# Changing a minibinder against Septicolysin, round by round

The target is Septicolysin, or possibly one domain of it: MKLAEALLLRSDQQKKIISLKQRINANVLVQDGDKPSEDPNELLKQVFSLIQEFQKLSYAIHETNALTKLNDGRSLLALLSLRDELVEQHKTLTTAISNTSRESDRYSTREIKWHKVIPVSSLQKQADDISLKLRDLNVLIQSNNWKIDLIGA

The starting minibinder: DPAEAFDKLLEKIAAGVKKGTLTKLEDFDAYFDKIAKKIPGVSPKTLAMMKIILKQLAAFFLGEDPPPPDQ

Structure prediction before any mutation:
Amino acid sequence: MKLAEALLLRSDQQKKIISLKQRINANVLVQDGDKPSEDPNELLKQVFSLIQEFQKLSYAIHETNALTKLNDGRSLLALLSLRDELVEQHKTLTTAISNTSRESDRYSTREIKWHKVIPVSSLQKQADDISLKLRDLNVLIQSNNWKIDLIGA
Amino acid sequence: DPAEAFDKLLEKIAAGVKKGTLTKLEDFDAYFDKIAKKIPGVSPKTLAMMKIILKQLAAFFLGEDPPPPDQ
């Protein structure tokens, strides 16, 4: 199994676990004299089996991310860590931009003018530069996920 | 080879965005199905998996900033 396939399988398992949890929660309380639409004990058995398979797959994915080096010697885990850093930097910049455009700014400019301490154009340029890096990094990671075999598969 | 097929499809998507053949993410599914016909030796199941991932990457090429896929 390729790492790309394993990641999609884990995502599908997670969706099924969420659905089974919702079905359990809908069937654990009924009016006196009524029966639940589904047996919550049977649903619990099913969801616990699926949680076990999800955790086995998740362990194999984590091991593969941690131990794999790309053909150029770069660590897959290091690339994923860099991606997380860039995501946080991008969020920080987009949040800062949103705080320069407050609704009350229009109404307060009649008496006391608001000052933008950092130009929005500077924040936006930095965010755009990070977006390009994230795009290229995601392309690299996703392409390599089709080359990497899942460990222990 | 799934890795070779993915790289070829990605190249065609990036070229389609650059040339203006693919301009909206809502047109991605039809565009992908057209270019996927030209990729031999890959099962329909594998192409369906690739389509999910490549749609997320196409959003980046189209100037949308989607969250990266969980890994």

All structures and outcomes here are computed rather than measured, with each design assessed at its predicted binding interface.

## Round 1: L10K

With L10K, predicted binding is far weaker than for the starting design, which remains the reference (the best design so far). Leu10, in the binder's first helix, rests against the target's Val139, whereas the lysine variant cannot be placed reliably on the target. A charged side chain is probably a poor partner for this hydrophobic spot.

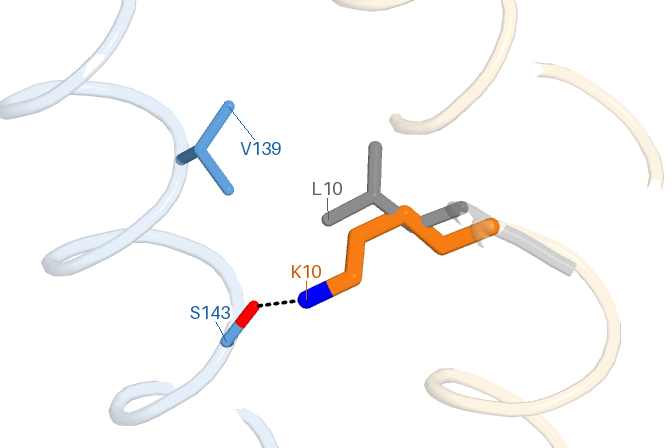
L10K beside the target's Val139 and Ser143, with the old side chain gray, the new one orange and target residues blue. In every panel, a dashed line is a polar contact in that particular model; the text counts only contacts that most of the models share.

## Round 2: F60M

F60M comes out ahead in the prediction and becomes the reference. Phe60, in the binder's third helix, lies against the target's Arg135. Methionine keeps that contact and also reaches the target's Leu134 and Asn138. Its flexible, nonpolar chain may follow this surface more closely than a rigid ring can.

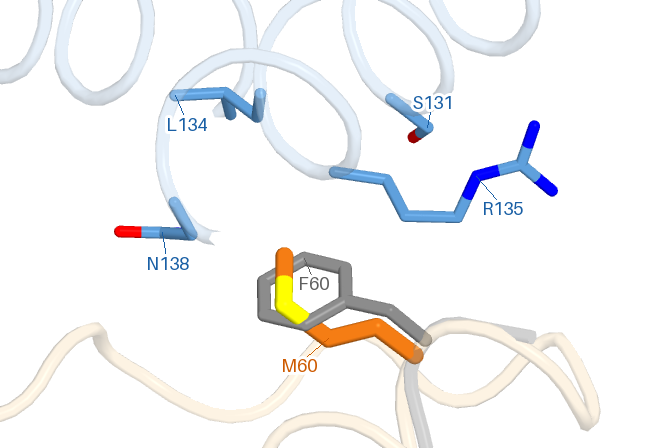
F60M with the target's Ser131, Leu134, Arg135 and Asn138.

## Round 3: V17I

V17I leaves predicted binding essentially unchanged, so the reference stands. Neither valine nor isoleucine at this position in the binder's first helix makes lasting contact with the target, so the extra carbon has little to offer the interface.

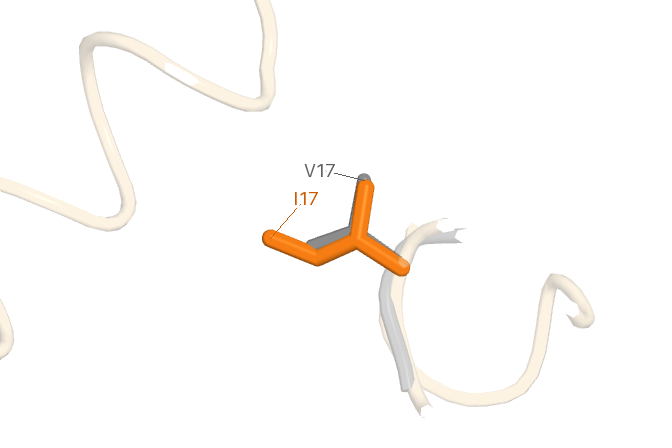
V17I, with no target residue near enough to be drawn.

## Round 4: P2A

The prediction puts P2A about level with the reference, and it is not kept. Near the start of the binder's first helix, alanine touches the target's Trp146 as proline does, suggesting that the proline ring is dispensable. The binder's Met60 loses contact with the target's Leu134 at no apparent cost, so that contact may not be what explains round 2.

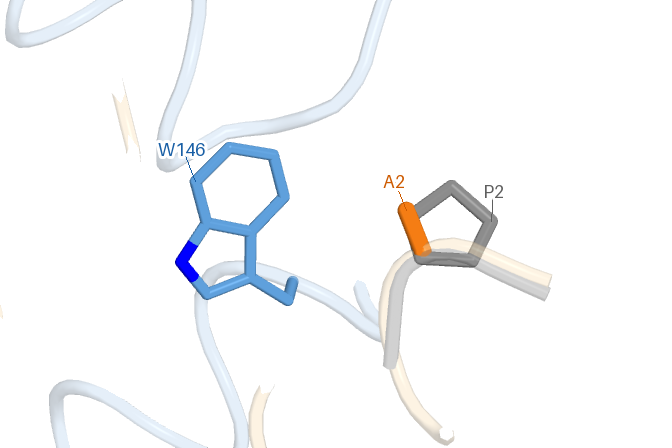
P2A next to the target's Trp146.

## Round 5: A3I

A3I falls far behind in the prediction and is dropped. The binder's Ala3 sits against the target's Trp146 and Lys147, and isoleucine still touches both. However, the binder's Pro2 loses the tryptophan, and its Asp7 no longer hydrogen-bonds to the target's Ser143. The bulkier, branched side chain seems to nudge the first helix out of place.

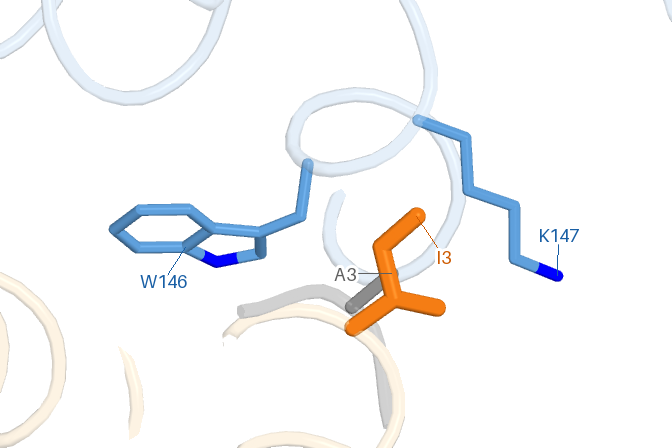
A3I against the target's Trp146 and Lys147.

## Round 6: A3D + F6S

Predicted binding is much weaker with A3D + F6S, and neither change is kept. In the reference, the binder's Ala3 meets the target's Trp146 and Lys147, while Phe6, a helical turn later, covers the target's Gln142, Ser143 and Trp146. The variant yields no trustworthy complex. Serine removes a broad aromatic surface and aspartate brings charge into a close contact. Either could be responsible.

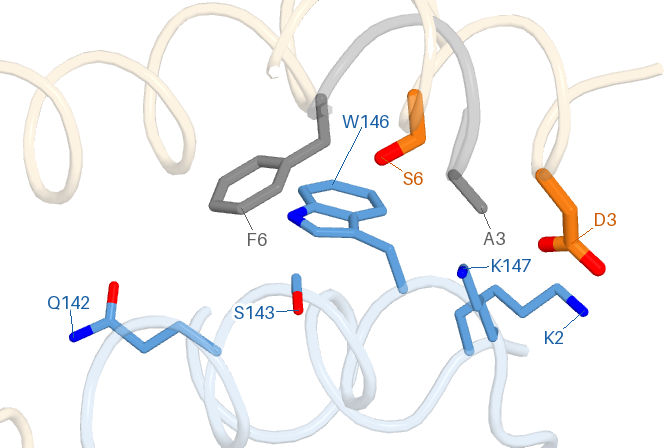
A3D + F6S among the target's Lys2, Gln142, Ser143, Trp146 and Lys147.

## Round 7: F6Q + P68L

F6Q + P68L also trails far behind in the prediction, leaving the reference in place. The binder's Phe6 normally adjoins the target's Trp146, and Pro68, in the binder's tail loop, lies on the target's Arg83 and Val87. With both replaced, the binding arrangement is too uncertain to read. Glutamine lacks the flat nonpolar ring and leucine may loosen the tail, but their effects cannot be separated.

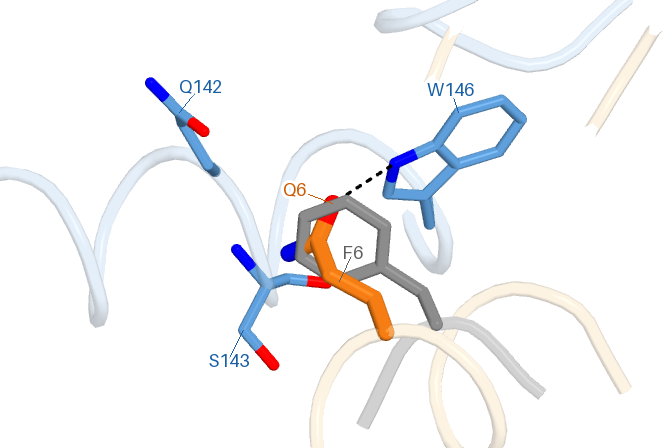
The F6Q change with the target's Gln142, Ser143 and Trp146.

## Round 8: M50A

M50A makes predicted binding far weaker and is discarded. Met50 extends from the binder's third helix to the target's Trp146, which alanine only grazes. This position apparently needs enough length to help enclose the tryptophan.

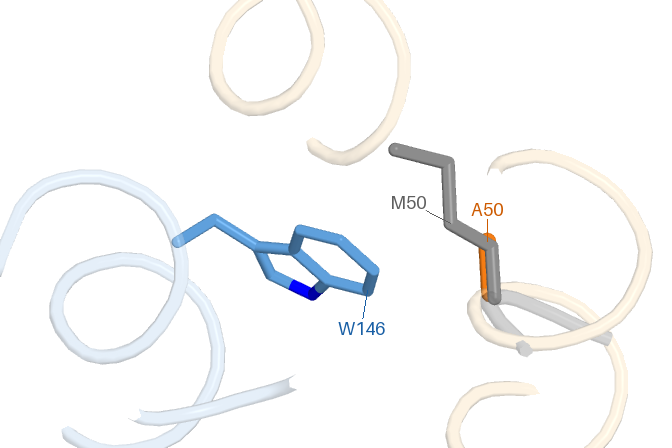
M50A near the target's Trp146.

## Round 9: F61K + Q71R

For F61K + Q71R, predicted binding is much weaker, and the reference holds. Phe61, in the binder's third helix, contacts the target's Arg135 and Val139. The binder's terminal Gln71 nestles against the target's Leu7 and Leu80, hydrogen-bonding through its backbone to the target's Arg10 and Asn65, and through its side chain to Asn65 and Asn145.

The variant has no dependable placement. Both changes add positive charge near target arginines, so repulsion is plausible, as is the loss of a close fit at either site.

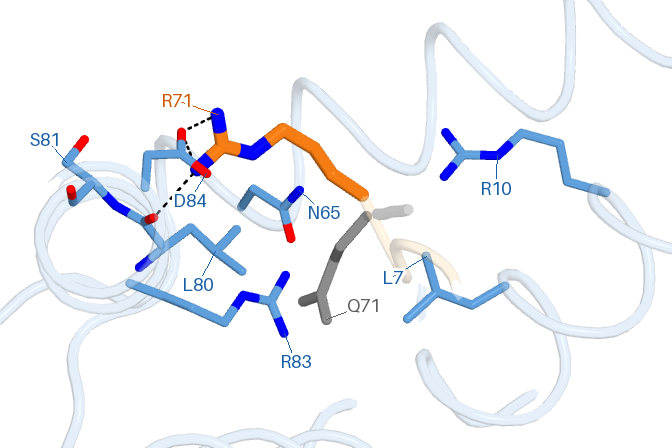
The Q71R change amid target residues including Leu7, Arg10, Asn65, Leu80 and Arg83.

## Round 10: F6T + P68V

F6T + P68V comes out far behind in the prediction and is set aside. The binder's Phe6 and Pro68 ordinarily meet the target around Trp146 and Val87 respectively, but this variant settles into no convincing complex. Threonine is much smaller than phenylalanine and less suited to a helix, while valine lacks proline's backbone constraint. This round alone cannot apportion the loss.

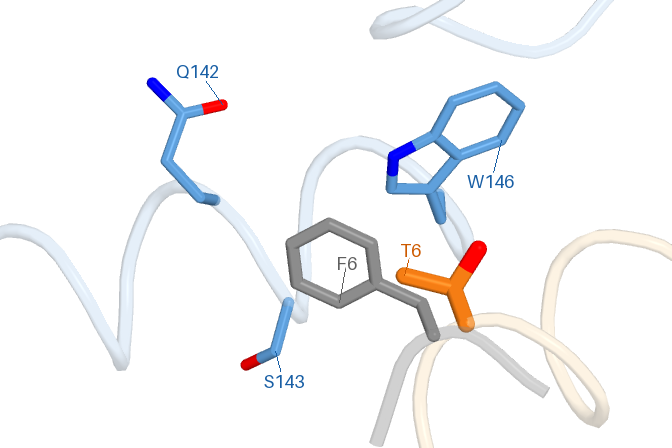
The F6T change facing the target's Gln142, Ser143 and Trp146.

## Round 11: A3S

With A3S, predicted binding is about the same, and the reference keeps alanine. Serine in the binder preserves the contacts with the target's Trp146 and Lys147. Set beside A3I, this suggests that small size matters more here than hydrophobicity.

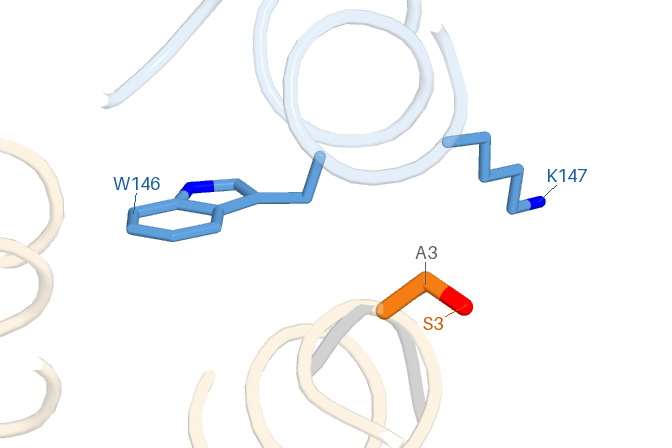
A3S beside the target's Trp146 and Lys147.

## Round 12: M50Q + D70P

Predicted binding is stronger with M50Q + D70P, and both changes enter the reference. The binder's Gln50 still lies against the target's Trp146, consistent with the need for length inferred from M50A. In the binder's tail, Pro70 only brushes the target's Leu7 and Arg10, as Asp70 did. The contacts therefore do not explain the gain. Proline might stiffen the tail in a useful shape, but neither change can be credited alone.

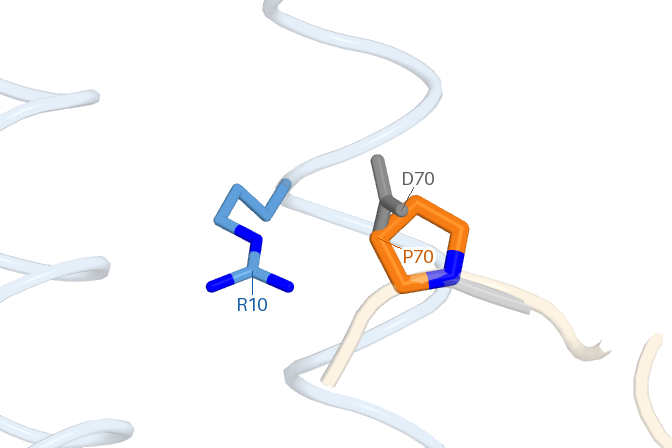
The D70P change near the target's Arg10.

## Round 13: F6L + Q50I

F6L + Q50I lands far behind the new reference in the prediction and is not adopted. The binder's Phe6 and Gln50 both touch the target's Trp146, and after the changes no reliable bound structure emerges. Since both replacements are hydrophobic, shape probably matters: leucine lacks the flat ring, and isoleucine branches close to the backbone. Either or both may spoil the fit.

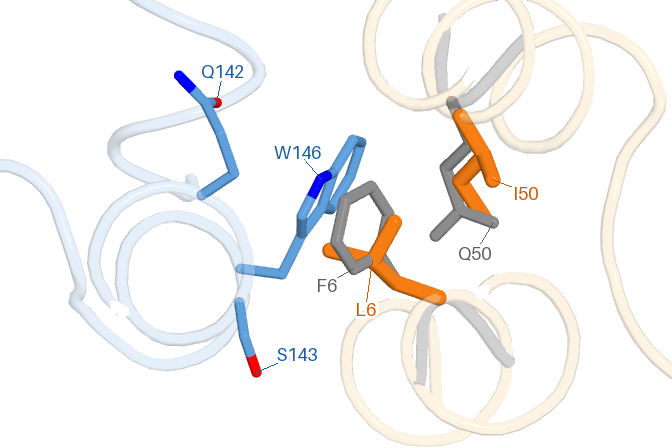
F6L + Q50I laid onto the earlier design's pose, with the target's Gln142, Ser143 and Trp146.

## Round 14: P68V

On its own, P68V roughly ties in the prediction, so proline stays. Valine in the binder's tail maintains contact with the target's Arg83 and Val87, although the binder's Asp65 loses its hydrogen bond to the target's Ser131. This tolerance points to F6T as the likelier cause of the loss in round 10, with the caveat that the reference has changed since.

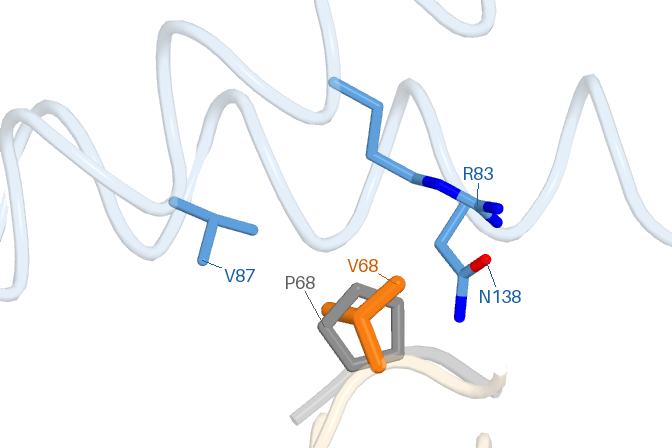
P68V with the target's Arg83, Val87 and Asn138.

## Round 15: I53F

I53F gives stronger predicted binding and becomes the reference. Ile53, in the binder's third helix, contacts the target's Leu8, Gln142 and Trp146. Phenylalanine retains these and reaches the target's Ala4, while the binder's Gln56 gains a hydrogen bond to the target's Gln142. The larger ring appears to fill spare room between the target's helices.

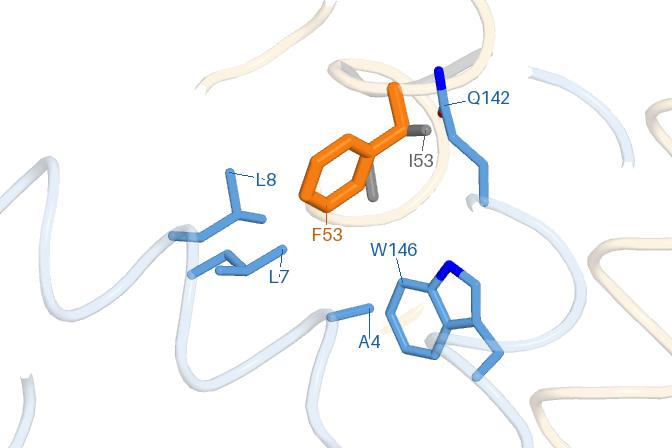
I53F among the target's Ala4, Leu7, Leu8, Gln142 and Trp146.

## Round 16: M60Q + P70I

With M60Q + P70I, the design drops far behind in the prediction, and neither change is retained. The binder's Gln60 keeps methionine's contacts with the target's Arg135 and Asn138 and hydrogen-bonds to the latter, but loses Leu134. The binder's Ile70 presses on the target's Leu7, which proline only skimmed, and its Pro69 and Gln71 gain contacts with the target's Arg83.

Elsewhere, the binder's Ala3 parts from the target's Trp146, its Gln56 loses the bond to Gln142, and its Asp65 leaves the target's His90. The new local contacts seem to come at the expense of the wider fit, though which change drives this is unresolved.

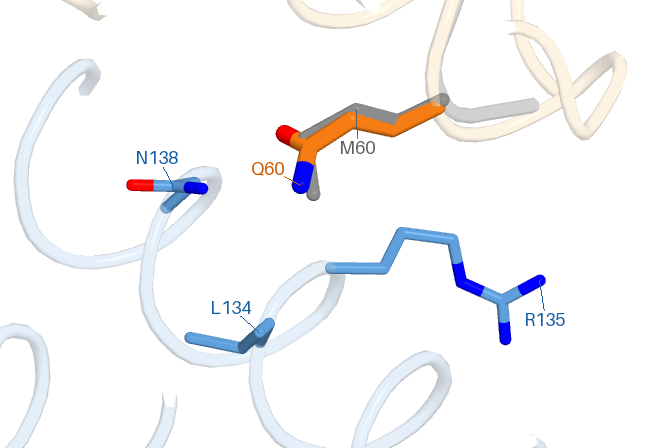
The M60Q change with the target's Leu134, Arg135 and Asn138.

## Round 17: P69A

Predicted binding is far weaker after P69A, so the reference is unchanged. The backbone of the binder's Pro69 hydrogen-bonds to the target's Arg83, whereas alanine makes no persistent contact. The binder's Pro68 also loses Arg83, and its Asp65 loses the target's His90 and Ser131. Alanine has the same backbone carbonyl, so proline's likely role is to hold the tail in a shape that presents it.

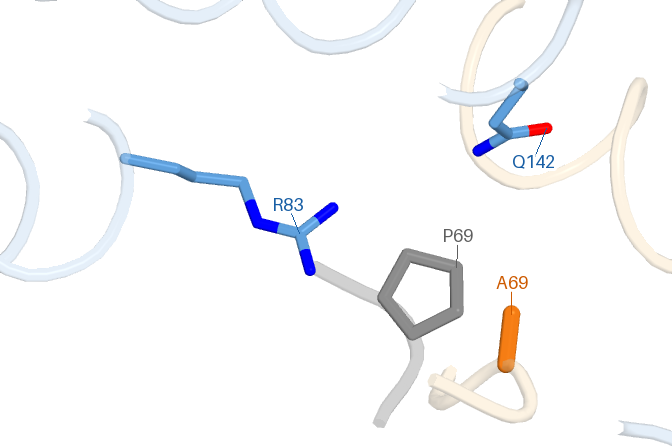
P69A with the target's Arg83 and Gln142.

## The best design

The best design carries M50Q + I53F + F60M + D70P. Its interface is confidently modelled, and its predicted binding is far stronger than that of the starting design.

Its sequence is: DPAEAFDKLLEKIAAGVKKGTLTKLEDFDAYFDKIAKKIPGVSPKTLAMQKIFLKQLAAMFLGEDPPPPPQ

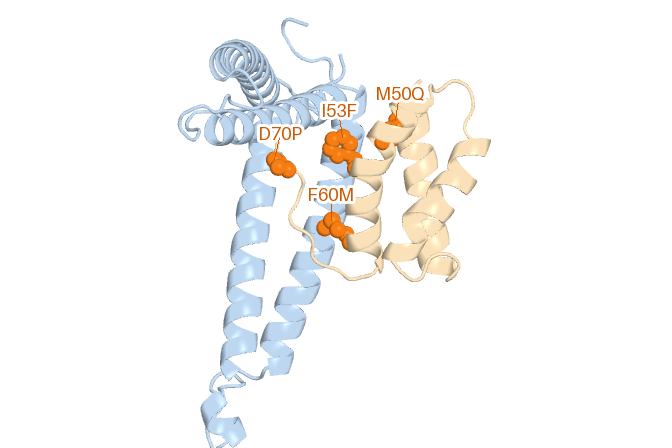
The whole final complex, with the target pale blue, the binder pale orange and side chains that differ from the start as orange spheres.

## What this target wants from a binder

The predictions favor a close enclosure of the target's Trp146. On the binder, that means a small residue at position 3, an unbranched side chain with some reach at 50 (methionine or glutamine), and phenylalanine at 53. Phe6 also looks important: every variant replacing it fares far worse, although each carries a second change. Beside this cluster, the binder's Asp7 supplies a hydrogen bond to the target's Ser143 and a salt bridge to Lys147.

Along the target's helix from Leu134 to Val139, the modelled interface uses nonpolar binder residues: Leu10, Leu57, Met60 and Phe61. In the binder's tail, the predictions favor keeping Pro69 and, less certainly, Pro70 and the hydrogen-bonding Gln71. Binder positions 2, 17 and 68 tolerate the modest changes tried singly.

The predictions argue against bulk at binder position 3, a very short side chain at 50, positive charge facing the target's Val139, and loosening the tail at 69. They also suggest judging any new contact by whether the rest of the interface stays in place.